The target is an ERAP1-like C-terminal domain-containing protein from Flavobacterium muglaense. The site is a mostly helical surface where phenylalanines and aliphatic side chains lie among polar and charged residues.

Target sequence: MSGFFGALFLSDKEVKKSFESNFDKIEKQEIRKLMMILSASNIDTLYSKTKVTTEYNDRNWASYFATGNLKYIDNIIANVPYENERTDLSLFLAGASAKWSLCSNAKQDELVKKHLTGLKDKNENIKEILQEDPQYFKNKMVQIIKEQRLKGIWN

The starting design is a three-helix minibinder of 65 residues: MSEEQREFIREAYELAEEASRRMGEAVGEAVRYLIEVFESSKDKESMMRALRLAFRRLRERIRRR

All structures and effects described here are computed, by predicting each complex and assessing its interface, and none is measured. Mutations always refer to the binder.

The first candidate carries S46D in helix 3, where the serine hydrogen-bonds to target Asn22. The mutation is predicted to diminish binding. The aspartate forms a salt bridge with target Lys25 instead, which apparently does not repay the lost hydrogen bond.

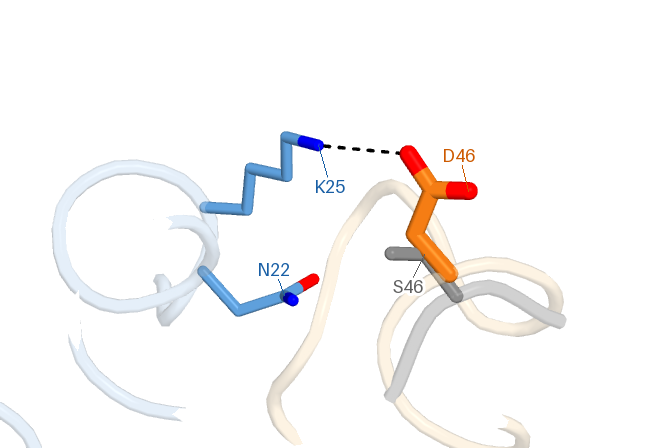
S46D beside target Asn22 and Lys25, with the old side chain in gray, the new one in orange and target residues in blue. Only one of the repeated predictions is pictured each time, with dashes for its possible hydrogen bonds; a bond that most other predictions lack is treated as absent in the text.

In helix 2, Y33F removes the hydroxyl from a ring lying against target Met1, Ile31, Leu34 and Met35. Predicted binding diminishes. The phenylalanine keeps those partners and adds target Phe5, so the contacts do not explain the loss.

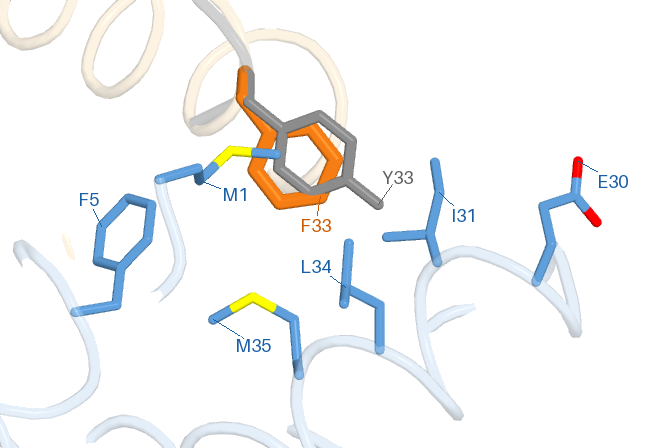
Y33F among target Met1, Phe5, Ile31, Leu34 and Met35.

S41D alters a loop serine that grazes target Lys25 and Ile26, while M47T replaces a helix 3 methionine resting on target Asn22 and Ile26. Together they are predicted to diminish binding sharply. No reliable binding geometry emerges; lost methionine packing and the added charge are both possible causes.

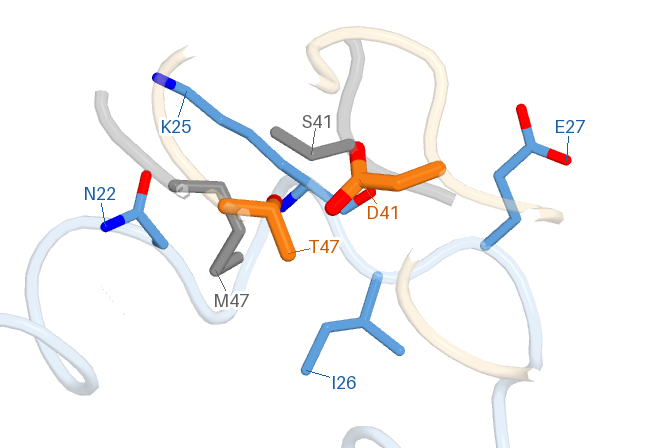
M47T and S41D with target Asn22, Lys25, Ile26 and Glu27.

S41P changes the same loop serine, now alongside L53K at a helix 3 leucine that touches target Glu14 and Val15. Expected binding falls steeply, and the binder cannot be placed with confidence. Proline may distort the loop, or lysine may cover the valine poorly.

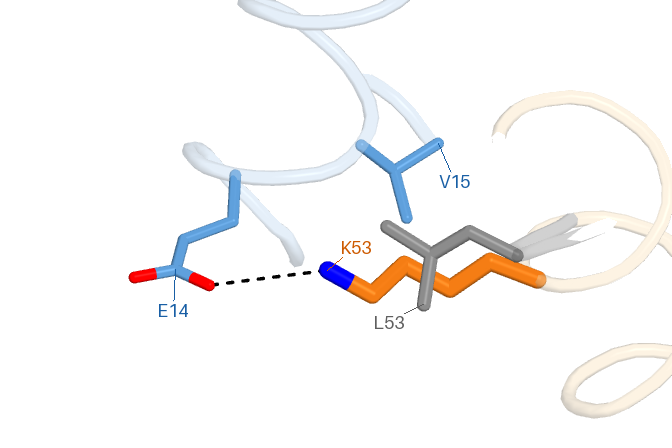
L53K near target Glu14 and Val15.

L51I exchanges a helix 3 leucine, in contact with target Phe19, for its isomer. This is predicted to boost binding greatly, and the candidate becomes the best design so far. Isoleucine meets the same ring, so the contacts leave the gain unexplained, although branching nearer the backbone may improve the fit.

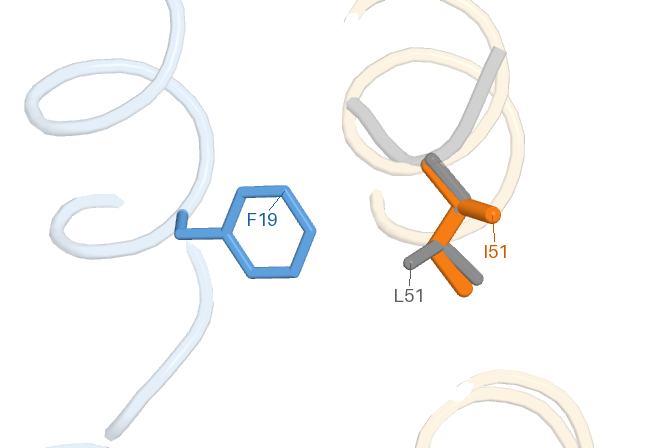
L51I against target Phe19.

With L51I carried forward, M23K replaces a helix 1 methionine lying on target Phe65, and Y33S removes the ring that now touches target Met1, Phe5, Ile31 and Leu34. The pair strongly diminishes predicted binding. The lysine forms a salt bridge with target Asp109, while binder Arg65 loses its own, and the serine scarcely reaches the target. Loss of nonpolar packing in both places is a likely cause.

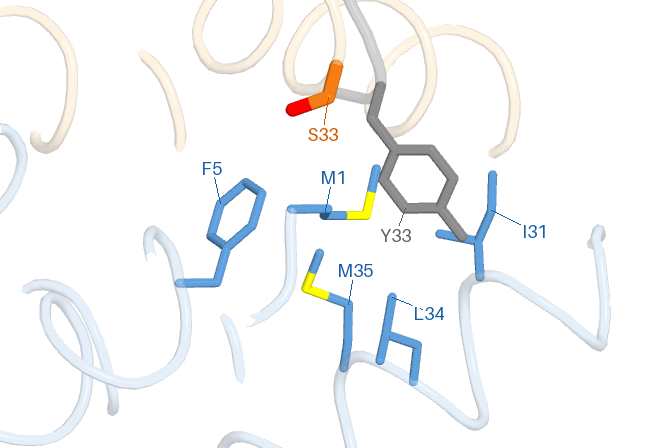
Y33S with target Met1, Phe5, Ile31, Leu34 and Met35.

R65Y changes the terminal arginine, which contacts target Phe65 and Gln108 and pairs with target Asp109. Predicted binding is about the same, and the mutation is not kept. Tyrosine only brushes target Asp109, Glu110 and Leu111, suggesting that the terminal salt bridge contributes little.

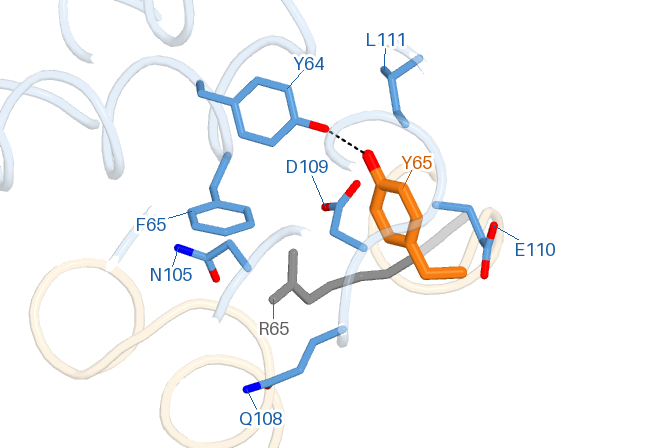
R65Y near target Phe65, Gln108, Asp109, Glu110 and Leu111.

The next candidate combines K42D and A50Q. The loop lysine lies along target Lys25 and Glu27, sharing a backbone hydrogen bond with the former, and the helix 3 alanine sits against target Ser18 and Phe19. A large loss of binding is predicted, with no dependable model of the complex. Aspartate might repel target Glu27, or glutamine might be too bulky for the alanine's place.

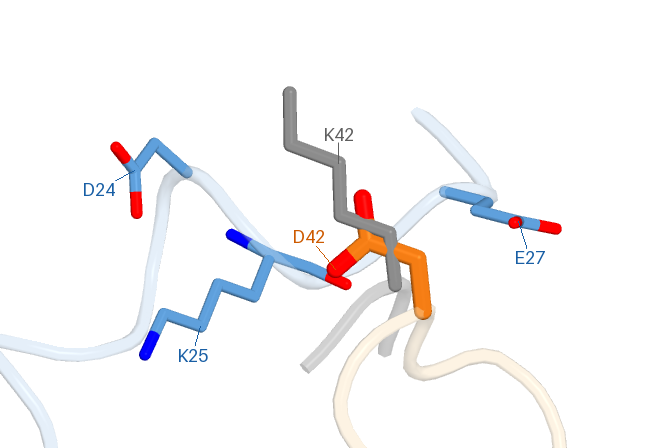
K42D beside target Asp24, Lys25 and Glu27.

Y33F returns at the tyrosine covering target Met1, Phe5, Ile31 and Leu34, joined by V37L one turn along helix 2, where valine touches target Ile31 and Met35. Computed binding hardly moves, and neither mutation is retained. The phenylalanine adds target Met35, and the leucine trades target Ile31 for Phe19 and Ile26. Binder Ser40 loses a hydrogen bond to the backbone of target Glu27, so gains and losses may cancel.

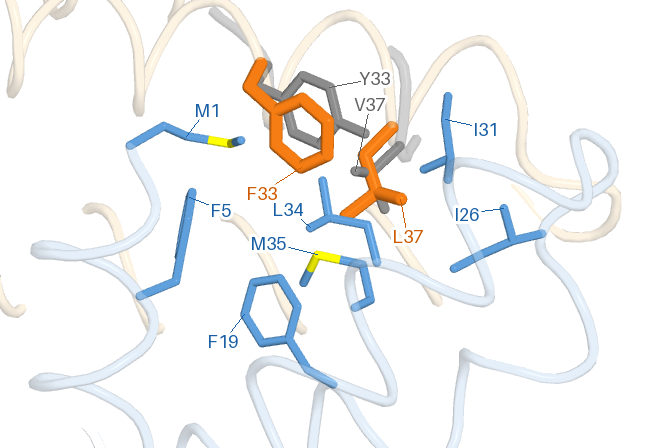
Y33F and V37L among target Met1, Phe5, Phe19, Ile26, Ile31, Leu34 and Met35.

A26Q lengthens a helix 2 alanine that just reaches target Ala62, and S46P replaces the serine bonded to target Asn22. The combination is predicted to boost binding, and both mutations enter the best design so far. Glutamine hydrogen-bonds to the backbone of target Met1 and leans on target Asp58, while proline only skims target Asn22 and Lys25. The gain could come from the new hydrogen bond, from proline steadying the start of helix 3, or both.

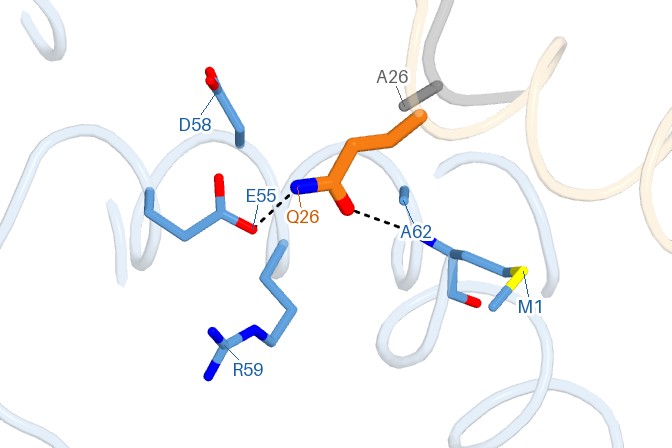
A26Q with target Met1, Glu55, Asp58, Arg59 and Ala62.

A54E and L58K place charges in helix 3, where the alanine touches target Phe19 and the leucine target Phe4. Binding is predicted to diminish severely. The binder finds no convincing placement, plausibly because burying charged groups against aromatic rings costs them their hydration.

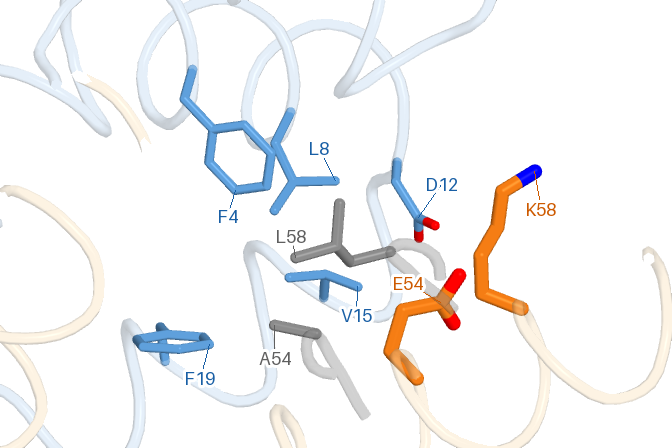
A54E and L58K, overlaid on the earlier design's pose, with target Phe4, Leu8, Asp12, Val15 and Phe19.

R22L replaces a helix 1 arginine in marginal contact with target Gln108, and A54L enlarges the alanine on target Phe19. A boost in binding is predicted, and both are carried forward. Binder Leu22 merely grazes target Phe65, whereas binder Leu54 reaches target Phe4, Phe5, Leu8, Val15 and Phe19. Filling this hydrophobic hollow is a plausible explanation, though neither mutation is tested alone.

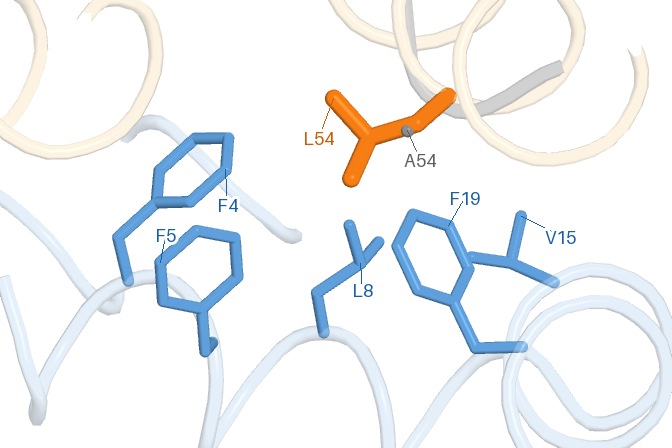
A54L among target Phe4, Phe5, Leu8, Val15 and Phe19.

L34K replaces a helix 2 leucine resting on target Phe5 and Phe19, while L54A returns the leucine in the hollow to alanine. Predicted binding drops far below that of the best design so far, and the arrangement of the complex becomes uncertain. The pair probably puts a charge into the aromatic cluster while stripping packing from it.

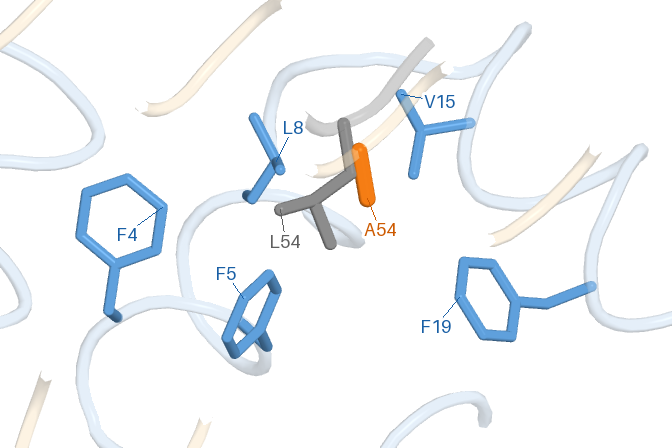
L54A with target Phe4, Phe5, Leu8, Val15 and Phe19.

S40A removes a hydroxyl at the end of helix 2 that bonds to the backbone of target Glu27 and Lys28, and K42E reverses the loop charge beside target Lys25 and Glu27. Modelled binding is essentially unchanged, and the candidate is set aside. The hydroxyl's bonds disappear, as does the salt bridge from binder Asp43 to target Lys25, and the new glutamate lies near the like charge of target Glu27. Both positions keep their backbone-to-backbone hydrogen bonds, which may matter more here than the side chains.

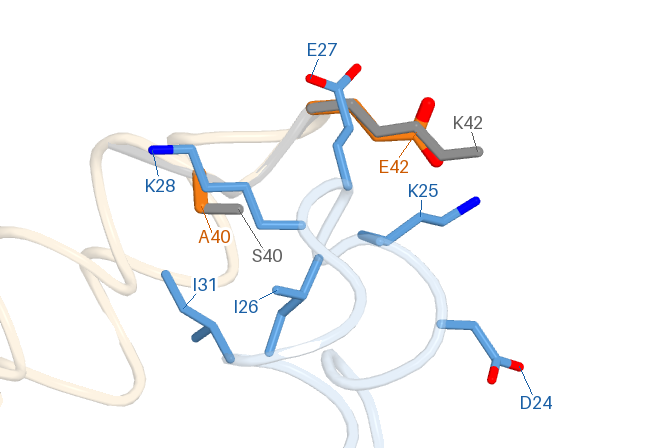
S40A and K42E along target Asp24 to Lys28 and Ile31.

D43E extends the loop aspartate paired with target Lys25, and A50V enlarges the alanine facing target Ser18 and Phe19. These mutations are predicted to diminish binding greatly. Both new residues keep their partners, but other contacts vanish, including the backbone hydrogen bond from binder Met47 to target Asn22 and the packing of binder Leu53 against target Glu14. Valine may wedge helix 3 away, although the glutamate could share responsibility.

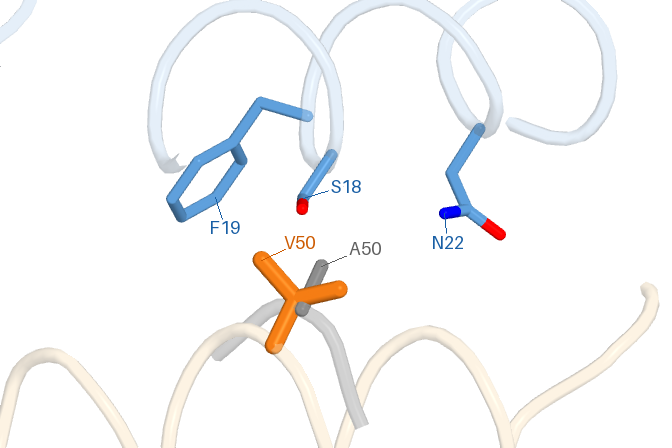
A50V beside target Ser18, Phe19 and Asn22.

A50L puts leucine at that same alanine, and L58S shortens the leucine on target Phe4. Predicted binding is much diminished, and no trustworthy pose is found. Crowding at the first position and lost hydrophobic cover at the second could each contribute.

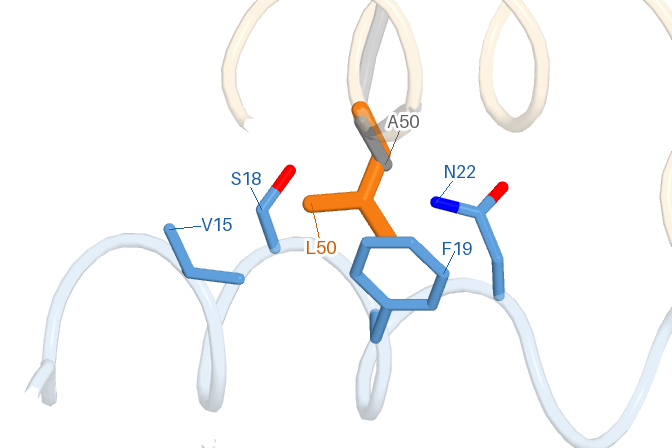
A50L, overlaid on the earlier design's pose, with target Val15, Ser18, Phe19 and Asn22.

The best design overall carries R22L, A26Q, S46P, L51I and A54L, and is predicted to bind far better than the starting design.

Final sequence: MSEEQREFIREAYELAEEASRLMGEQVGEAVRYLIEVFESSKDKEPMMRAIRLLFRRLRERIRRR

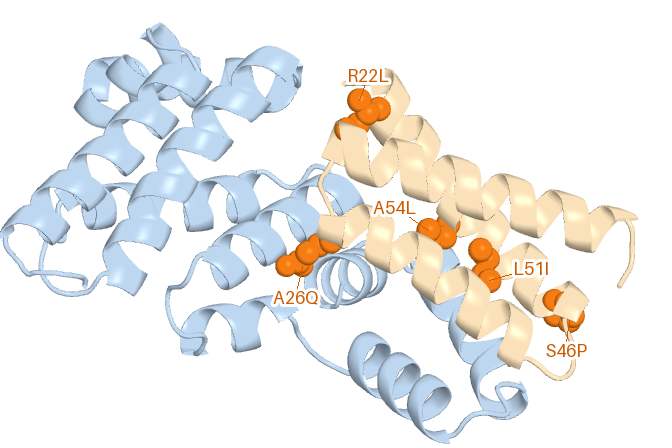
The final complex, with the target in pale blue, the binder in pale orange and the side chains that differ from the start as orange spheres.

For this target, the predictions favor a nonpolar face over its Phe4, Phe5 and Phe19, supplied by binder Val27, Ala30, Leu34, Ile51, Leu54 and Leu58. Isoleucine at 51 is the only gain traced to a single mutation, and position 54 has room for leucine. Around this center, the favored binder keeps Met23, Tyr33, Met47 and Leu53 for packing, combines a hydrogen-bonding Gln26 with Pro46, and holds the backbone of target Glu27 and Lys25 through its own backbone at positions 40 and 42. The side chains at 40, 42 and 65 appear more forgiving.

The predictions argue against charge at binder positions 34, 54 and 58, anything larger than alanine at 50, and small polar replacements at 33, 47 and 58, though each of these cautions rests on paired mutations. Aspartate at 46 and phenylalanine at 33 are each disfavored when introduced alone.